Q: What are the two sequences?

A: The target, from the Sesamum disease resistance RPP13-like protein 3, is: MGGIGKSTLPREVYNHVDVAARFECRAWAAVSREFNPKEIIKSLMLQLLDREEKREMLEIMEKSDLQNVKNMLHQQLQGKRYFIVLDDVWQEEAWESLTGAFPDEEAYIEM

The starting binder, a nanobody numbered sequentially along its chain, is: QVQLVETGGGLVQPGGSLKLSCAASGSISDFMMVGWYRQAPGKQRELVATMARNFALISEDSVKGRFTISRDNAKNTVYLQMNSLKPEDTAVYYCNADRGGSRGDDYWGQGTQVTVSS

This is the structural model for those sequences.
């Protein structure tokens, strides 16, 4: 069920009804040439939050350091079956900068 | 219009524990962030821990693993549990509540002294 690997996943698989039925929440981050771990986590958080929470949570995340933003994502995903795609993340340094943001169990992470 | 009252400070020996309380005169759920700052003599005030909505965040590396922030919405109170206290933790601890937004008001308590000394 859970795993980490380099992503070539088509968006059709991500949007498939079986993924939507199996996982409680989903998010997809596209990583640019200018890798920024805080911006990646903010992007994921905004996809996971309800619309009414987004503006306020964005302000909170802007005021927070990377470790606290990672902790927020960890708490948001804790206890949930989640499916996260980190598109075009193939460097180990990039993945290592996100350590601690994702709870271990009941998870699928594709890179 | 919101008053914040800190309690629970005092003198404690190194290794001891204290629990600070910040009681609000209004609903703390109206605030984006409610948390704790500290200011040691001759130092700038620094953020220690924050309840940012439902997220408990520890901002000072030196207190991670020793301090825990929590809240009780029914009592409109935010707590800072401080364990394994060290002399370096000696400071006035202030509660702050921030409504958020570009021009949102924030509020401060009067502060409570924590002194860690043998």
């Amino acid at each position: 069920m859970g795993g980490i690997g380099k992503s070539t996943l088509p968006r059709e698989v991500y949007n498939h009804v079986d993924v939507a039925a199996r996982f409680e929440c989903r998010a997809w981050a596209a990583v640019s040439r200018e890798f920024n771990p805080k911006e990646i986590i903010k992007s994921l958080m905004l996809q996971l939050l309800d619309r009414e929470e987004k503006r306020e949570m964005l302000e909170i995340m802007e005021k927070s350091d990377l470790q606290n933003v990672k902790n927020m994502l960890h708490q948001q995903l804790q206890g949930k079956r989640y499916f996260i795609v980190l598109d075009d993340v193939w460097q180990e340094e990039a993945w290592e900068s996100l350590t601690g943001a994702f709870p271990d169990e009941e998870a699928y992470i594709e890179m | 219009q919101v008053q914040l009252v800190e309690t629970g400070g005092g003198l404690v020996q190194p290794g001891g524990s204290l629990k600070l309380s910040c009681a609000a005169s209004g609903s703390i759920s109206d605030f984006m962030m409610v948390g704790w700052y500290r200011q040691a003599p001759g130092k700038q005030r620094e953020l220690v821990a924050t309840m940012a909505r439902n997220f408990a965040l520890i901002s000072e590396d030196s207190v991670k693993g020793r301090f825990t922030i929590s809240r009780d919405n029914a009592k409109n109170t935010v707590y800072l549990q401080m364990n394994s206290l060290k002399p370096e933790d000696t400071a006035v601890y202030y509660c702050n509540a921030d409504r958020g937004g570009s021009r949102g008001d924030d509020y401060w308590g009067q502060g409570t002294q924590v002194t860690v000394s043998s």

Q: Where do they meet?

A: On a mostly helical surface. The binder's CDR1 lies against target Glu56, Glu59 and Ile60, while CDR2 reaches Glu56, Met57, Ile60, Asn68, Met72 and Gln75, and CDR3 meets Glu59 and Lys63. Every structure and outcome here is a computational prediction, and none comes from an assay.

Q: The first candidate has glutamate in place of the binder's Ile58, a CDR2 residue that grazes target Asn68. How does it fare?

A: It ranks far lower than the starting design, which remains the parent sequence. No reliable pose emerges, so it is only a guess that a negative charge is poorly accommodated here.

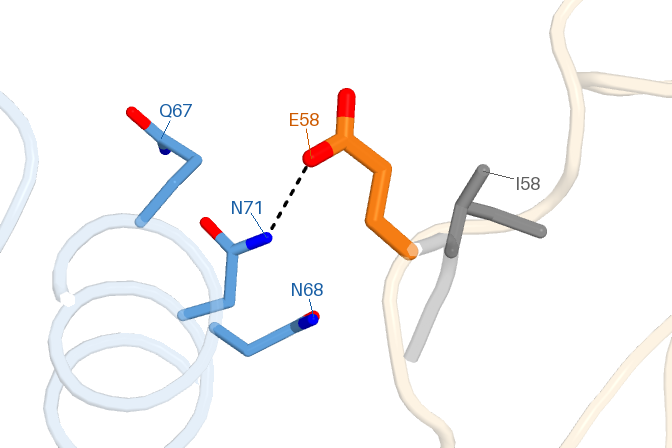
Glutamate replaces Ile58 near Gln67, Asn68 and Asn71, with the old side chain gray, the new one orange and target residues blue. Dashes in these pictures mark polar contacts in a single prediction; the text counts only contacts that most of the models share.

Q: What about phenylalanine in place of both Leu57 and Arg99? Leu57 rests on target Asn68 and Met72, while Arg99, in CDR3, has no lasting contact.

A: The calculation disfavors the pair, so the parent sequence stays. The binder cannot be placed with confidence, and neither substitution can be singled out.

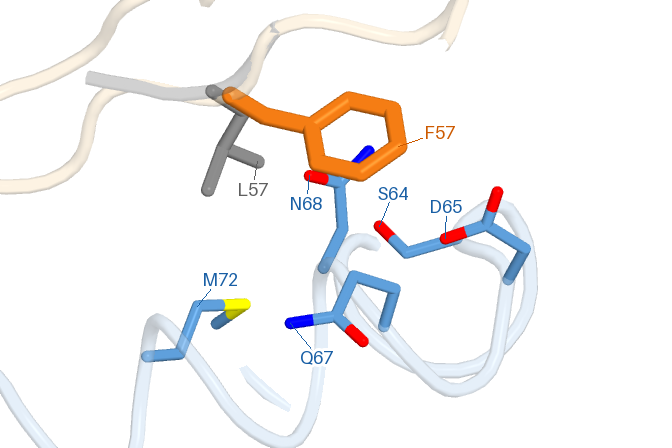
Phenylalanine replaces Leu57 near target Ser64, Asn68 and Met72, overlaid on the earlier pose.

Q: And isoleucine in place of Leu57, on that same patch?

A: It is far inferior by the score and is dropped. Again the pose is uncertain. Isoleucine branches closer to the backbone, so the position may depend on leucine's shape as well as its hydrophobicity.

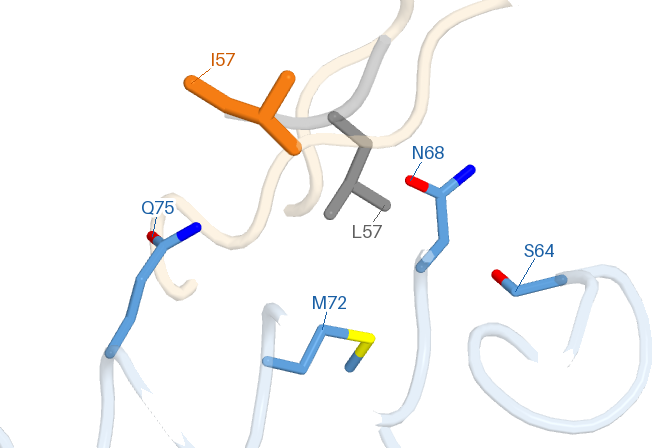
Isoleucine replaces Leu57 near target Asn68, Met72 and Gln75, overlaid on the earlier pose.

Q: Ala56 in CDR2 makes a backbone hydrogen bond to target Gln75. What happens with isoleucine in its place?

A: This candidate ranks higher and becomes the parent sequence. Ile56 only brushes Asn68 and Gln75, but binder Ile58 gains a backbone hydrogen bond to Asn68, and binder Glu60 settles against Gln67. The larger side chain may help indirectly, by adjusting how the loop sits.

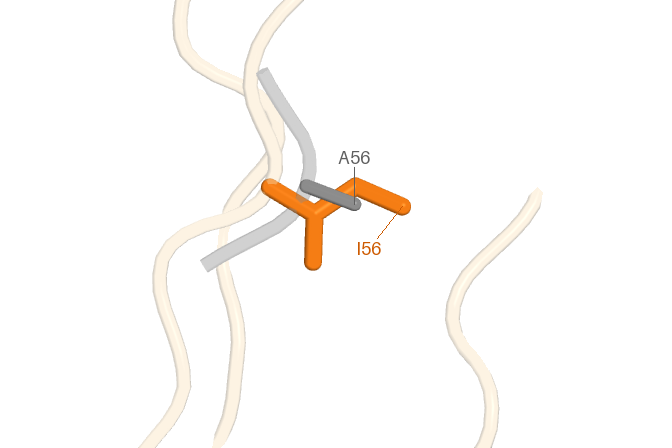
Isoleucine replaces Ala56, with no target residue close enough to be drawn.

Q: Gly100 in CDR3 just reaches target Glu59. How does histidine do there?

A: It is strongly disfavored, yields no dependable pose and is set aside. Glycine allows backbone angles that other residues resist, and the loop may need that freedom.

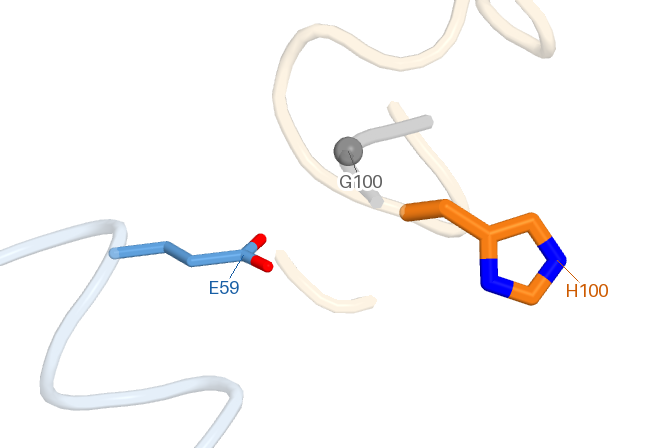
Histidine replaces Gly100 beside target Glu59.

Q: What of arginine in place of Asn54, whose backbone hydrogen-bonds to target Gln75?

A: By the score it is superior, and it joins Ile56 in the parent sequence. Arg54 forms a salt bridge with Glu53 and a hydrogen bond to Gln76. Its long, positively charged side chain probably helps by reaching partners beyond asparagine's range.

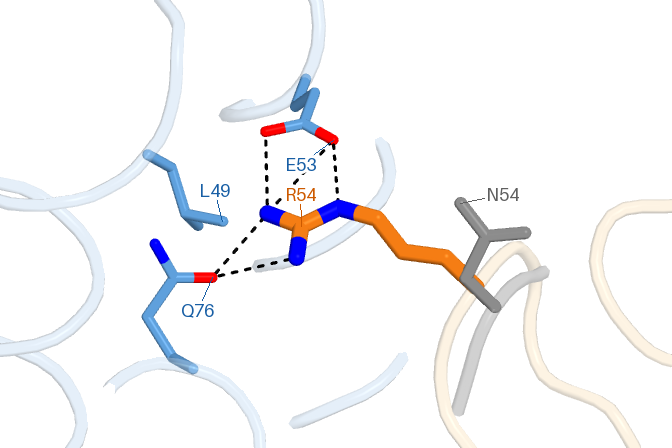
Arginine replaces Asn54 near target Leu49, Glu53 and Gln76.

Q: Suppose leucine takes the place of Met32, and proline that of Ile58. Met32 in CDR1 lies across target Glu56, Glu59, Ile60 and Lys63, and Ile58 has its backbone bond to Asn68.

A: That candidate ranks far lower and is not kept. There is no trustworthy pose. Proline cannot donate a backbone hydrogen bond, which makes it a suspect, but this pair alone cannot settle the cause.

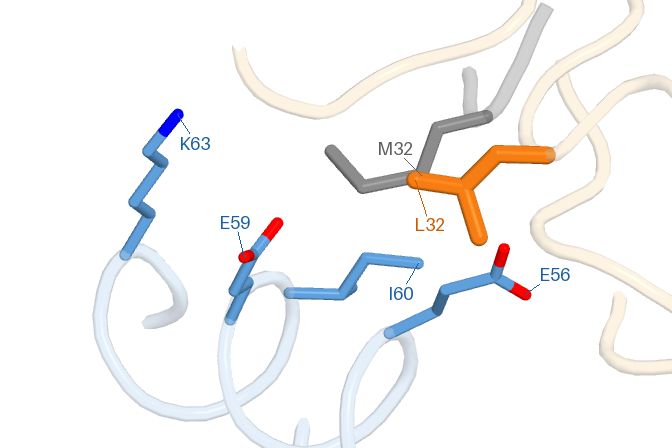
Leucine replaces Met32 near target Glu56, Glu59, Ile60 and Lys63.

Q: How about tyrosine in place of Phe55, with phenylalanine in place of Leu57? Phe55 nestles among target Met45, Leu49, Met57, Met72, Gln75 and Gln76, and Leu57 still meets Asn68 and Met72.

A: The calculation strongly disfavors this, leaving the parent sequence unchanged. Tyr55 hydrogen-bonds to Gln76 but loses Leu49. Phe57 spreads onto Ile60 and Ser64, while binder Ile58 loses its bond to Asn68. A hydroxyl in a largely hydrophobic pocket could be costly, as could a bulky ring that shifts the loop.

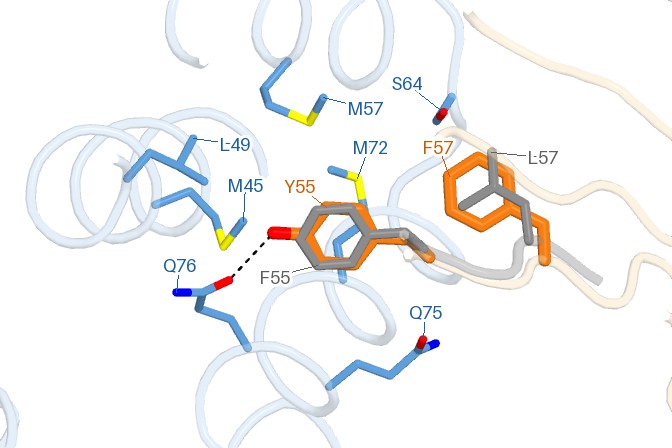
Tyrosine replaces Phe55 and phenylalanine replaces Leu57 near target Met45, Leu49, Met57, Ser64 and Met72.

Q: What does arginine do in place of Gly100, at the edge of target Glu59?

A: It is inferior by the score, so glycine stays. Arg100 still only skims Glu59. Binder Met32 and the Gly101 backbone both lose hold of that glutamate, and the salt bridge from binder Asp98 to target Lys63 disappears. A side chain here seems to disturb its neighbors.

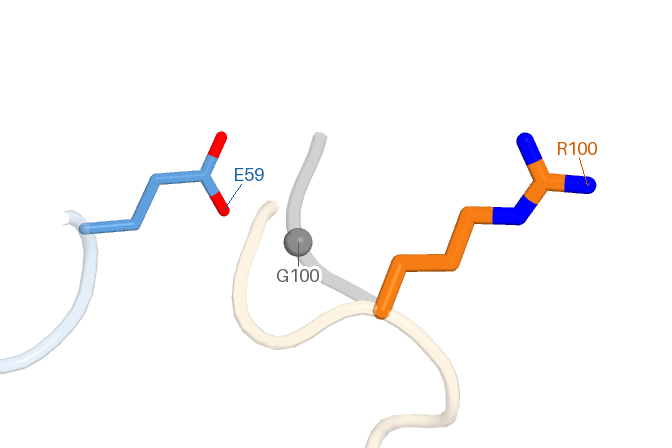
Arginine replaces Gly100 beside target Glu59.

Q: And proline alone in place of Ile58, with its backbone bond to target Asn68?

A: This ranks far lower and is discarded. Pro58 leans on Asn68 and Asn71 without the hydrogen bond. Binder Arg53 no longer packs against Glu56, Leu57 leaves Asn68, and binder Glu60 leaves Gln67. This parent sequence may rely on that bond, and proline could account for the earlier drop alongside Leu32.

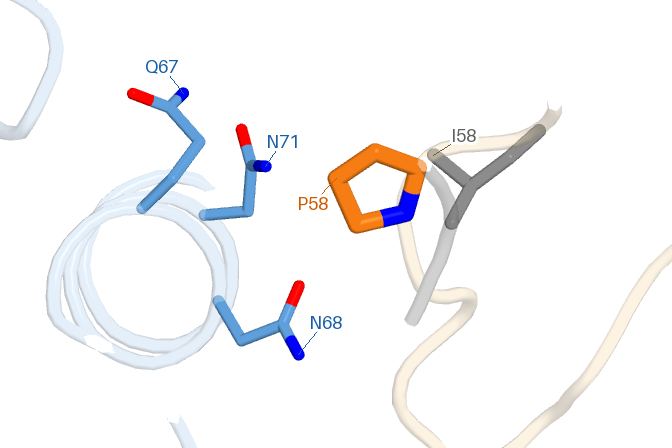
Proline replaces Ile58 near target Gln67, Asn68 and Asn71.

Q: Asp105 in CDR3 has no consistent contact with the target. What follows from glutamate in its place?

A: The ranking is about the same, and aspartate is retained. Glu105 finds no steady partner either, as might be expected when the same charge is extended slightly, away from the interface.

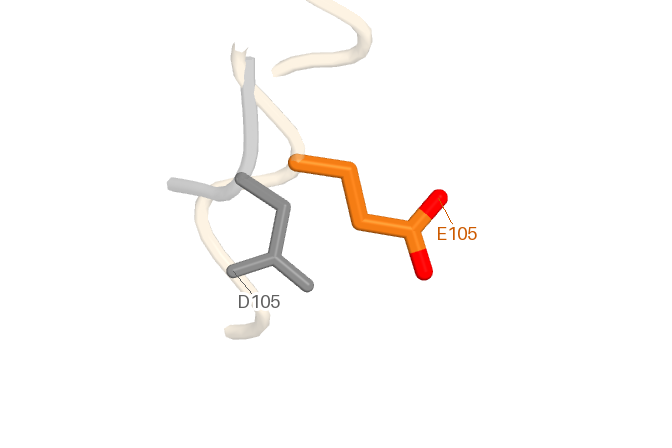
Glutamate replaces Asp105, with no target residue near enough to be drawn.

Q: Consider histidine in place of Ile58 and tryptophan in place of Asp98. The old residues supply the backbone bond to target Asn68 and the salt bridge with Lys63, respectively.

A: The calculation favors this candidate, and both substitutions enter the parent sequence. His58 touches Asn68 and Asn71 only lightly, whereas Trp98 lies across Glu59, Ile60 and Lys63. Binder Met33 also gains Lys63, though Arg53 stops packing against Glu56. The broad ring may outweigh an exposed salt bridge by covering Ile60 and the hydrocarbon stems of its charged neighbors. Since the substitutions arrive together, neither can take the credit alone.

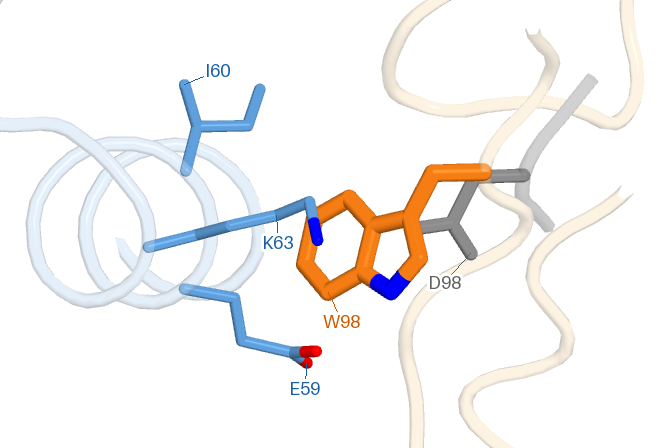
Tryptophan replaces Asp98 near target Glu59, Ile60 and Lys63.

Q: What about leucine alone in place of Met32, which now rests on target Glu56, Glu59 and Ile60?

A: It ranks level with the parent sequence, which keeps methionine. Leu32 covers the same residues, suggesting that either medium-sized hydrophobic side chain serves.

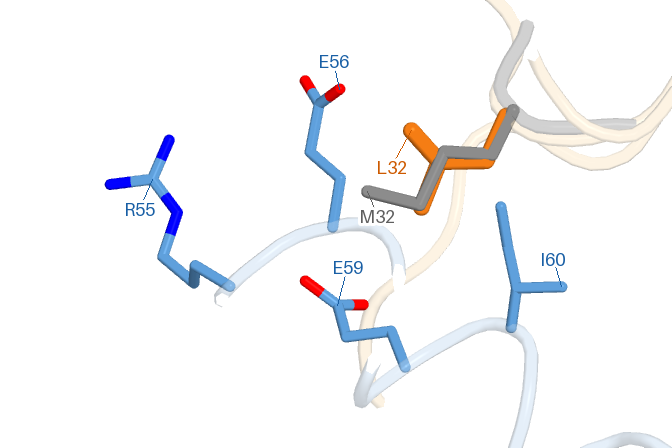
Leucine replaces Met32 near target Arg55, Glu56, Glu59 and Ile60.

Q: Take tyrosine in place of Trp98, which spans target Glu59, Ile60 and Lys63, and arginine in place of Gly100, which grazes Glu59. What is the result?

A: The pair is far inferior by the score and is not adopted. Arg100 forms a salt bridge with Glu59, but Tyr98 has no stable contact. Binder Met32 loses Glu59, and Met33 loses Ile60 and Lys63. The bridge apparently cannot offset the lost packing, though either substitution could cause that loss.

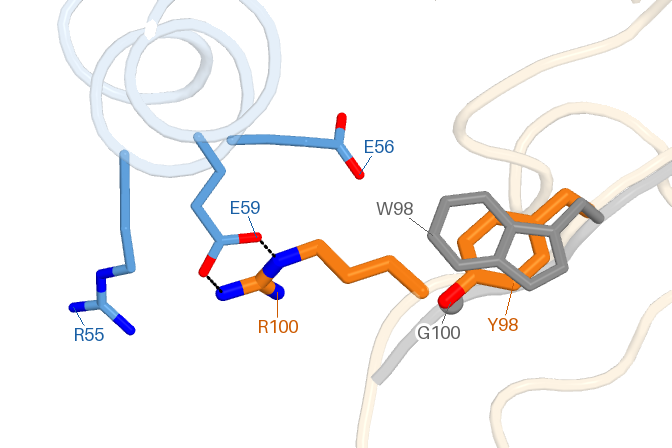
Tyrosine replaces Trp98 and arginine replaces Gly100 near target Arg55, Glu56 and Glu59, with the old binder overlaid on the new pose.

Q: How does leucine in place of Met32 combine with proline in place of His58? Met32 covers target Glu56, Glu59 and Ile60, and His58 brushes Asn68 and Asn71.

A: The calculation shows no clear preference, so the parent sequence stands. Leu32 keeps methionine's contacts, Pro58 rests on Asn71, and binder Arg53 picks up Ile60. These same residues ranked far lower before, so their effect appears to depend on the rest of the binder.

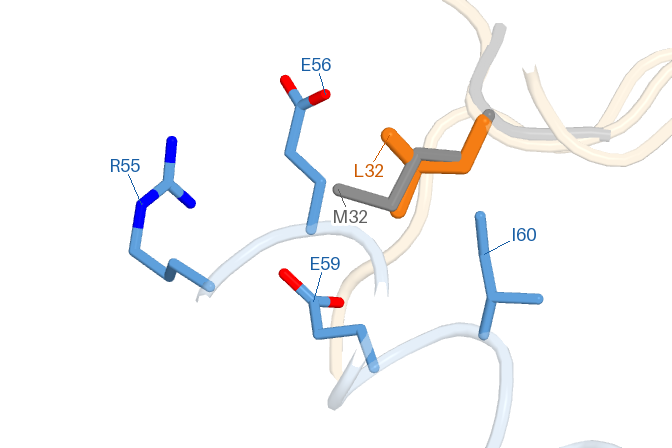
Leucine replaces Met32 beside target Arg55, Glu56, Glu59 and Ile60.

Q: And proline by itself in place of His58, with its light touch on target Asn68 and Asn71?

A: It is about equal by the score, and histidine remains. Pro58 again sits against Asn71. This parent sequence has no backbone bond at position 58 to lose, and Trp98 may steady the binder elsewhere, which could explain why proline is now tolerated.

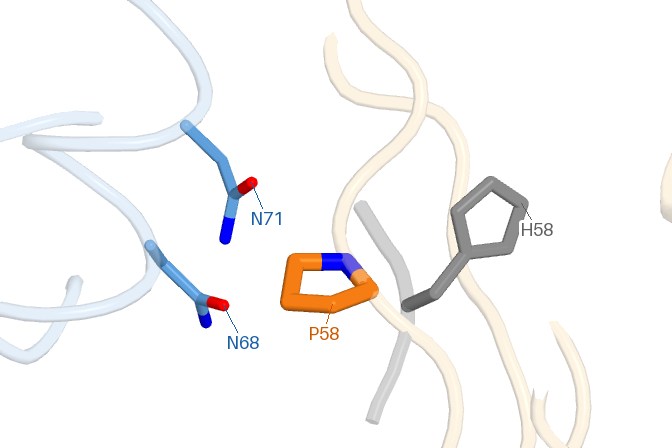
Proline replaces His58 near target Asn68 and Asn71.

Q: With Trp98 present, what does arginine alone do in place of Gly100, still on the fringe of target Glu59?

A: It ranks far lower and is left behind. Arg100 packs against Glu59 and forms a salt bridge with it, but comes close to the like charge of target Arg55. Binder Trp98 loses Ile60, Met33 loses Lys63, and Gly101 loses its backbone bond to Glu59. Repulsion may contribute, but histidine also ranked far lower here, so losing glycine's small size and flexibility is the likelier common cause.

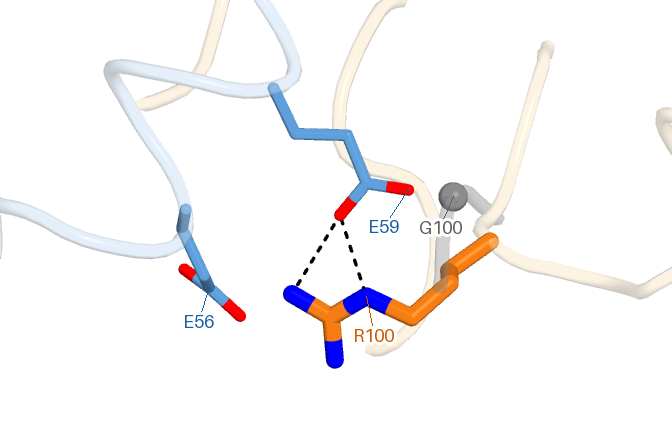
Arginine replaces Gly100 near target Glu56 and Glu59.

Q: Ile56 now hydrogen-bonds to target Gln75 through its backbone. How does leucine do in its place?

A: The candidate is neither favored nor disfavored, and isoleucine is kept. Leu56 makes the same bond, which plausibly depends little on how the side chain branches.

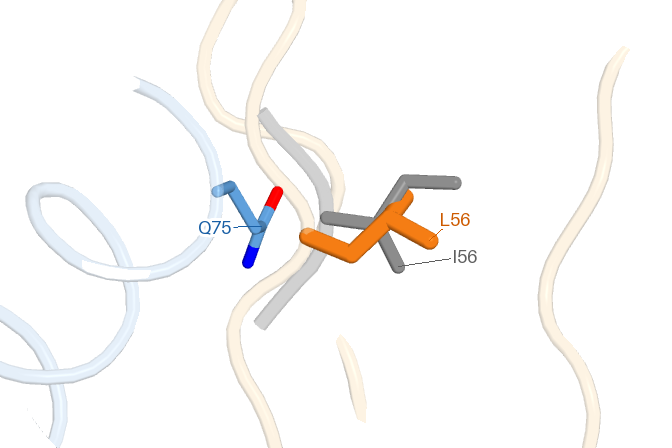
Leucine replaces Ile56 beside target Gln75.

Q: What about proline in place of His58 together with arginine in place of Gly100? The old residues make only slight contact, His58 with target Asn68 and Asn71, and Gly100 with Glu59.

A: The calculation strongly disfavors the combination, and it is not carried forward. No convincing pose is found. Arginine is the probable cause, since on this parent sequence it ranks far lower alone, while proline alone changes little.

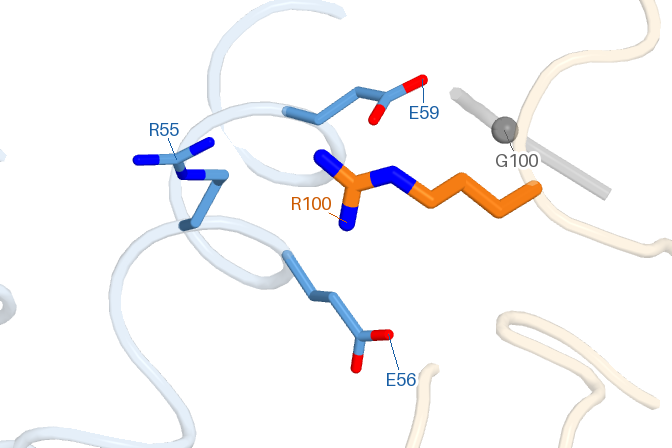
Arginine replaces Gly100 near target Arg55, Glu56 and Glu59.

Q: Which design ranks highest overall?

A: The one with arginine in place of Asn54, isoleucine in place of Ala56, histidine in place of Ile58 and tryptophan in place of Asp98. It ranks far higher than the start, although its predicted interface is only moderately confident and real binding is unknown.

Its sequence is: QVQLVETGGGLVQPGGSLKLSCAASGSISDFMMVGWYRQAPGKQRELVATMARRFILHSEDSVKGRFTISRDNAKNTVYLQMNSLKPEDTAVYYCNAWRGGSRGDDYWGQGTQVTVSS

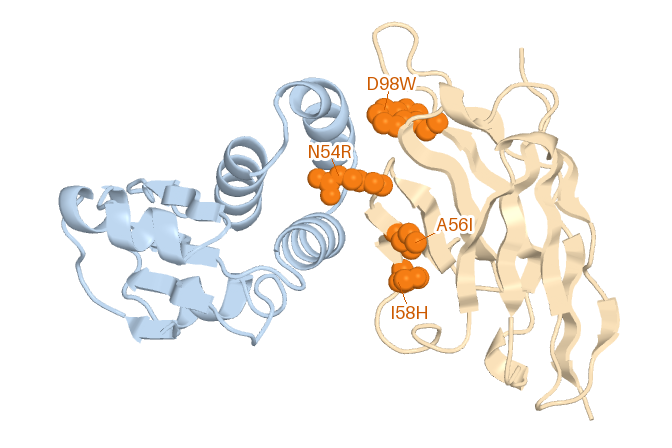
The whole final complex, with the target pale blue, the binder pale orange and the side chains that differ from the start as orange spheres.

Q: What does this target want from a binder?

A: The predictions favor hydrophobic packing bordered by polar contacts. In CDR2, binder Phe55 fills the pocket around target Met45, Leu49, Met57 and Met72, with Leu57 against Asn68 and Met72. The positive charges of binder Arg53 and Arg54 pair with target Glu56 and Glu53. Isoleucine or leucine suits position 56, whose backbone bonds to Gln75.

Around target Ile60, they favor methionine or leucine at binder position 32, alongside Met33 and Ala52. Trp98, favored together with His58, extends that cover over Glu59 and Lys63. Glycine is preferred at 100, next to the backbone bond from Gly101 to Glu59.

They argue against histidine or arginine at 100, even when a salt bridge forms, and against isoleucine at 57 or glutamate at 58. Phenylalanine at 57 and tyrosine at 55 or 98 appear only in disfavored pairs, so the case against them is less certain. Proline at 58 is best avoided wherever that position's backbone bonds to target Asn68.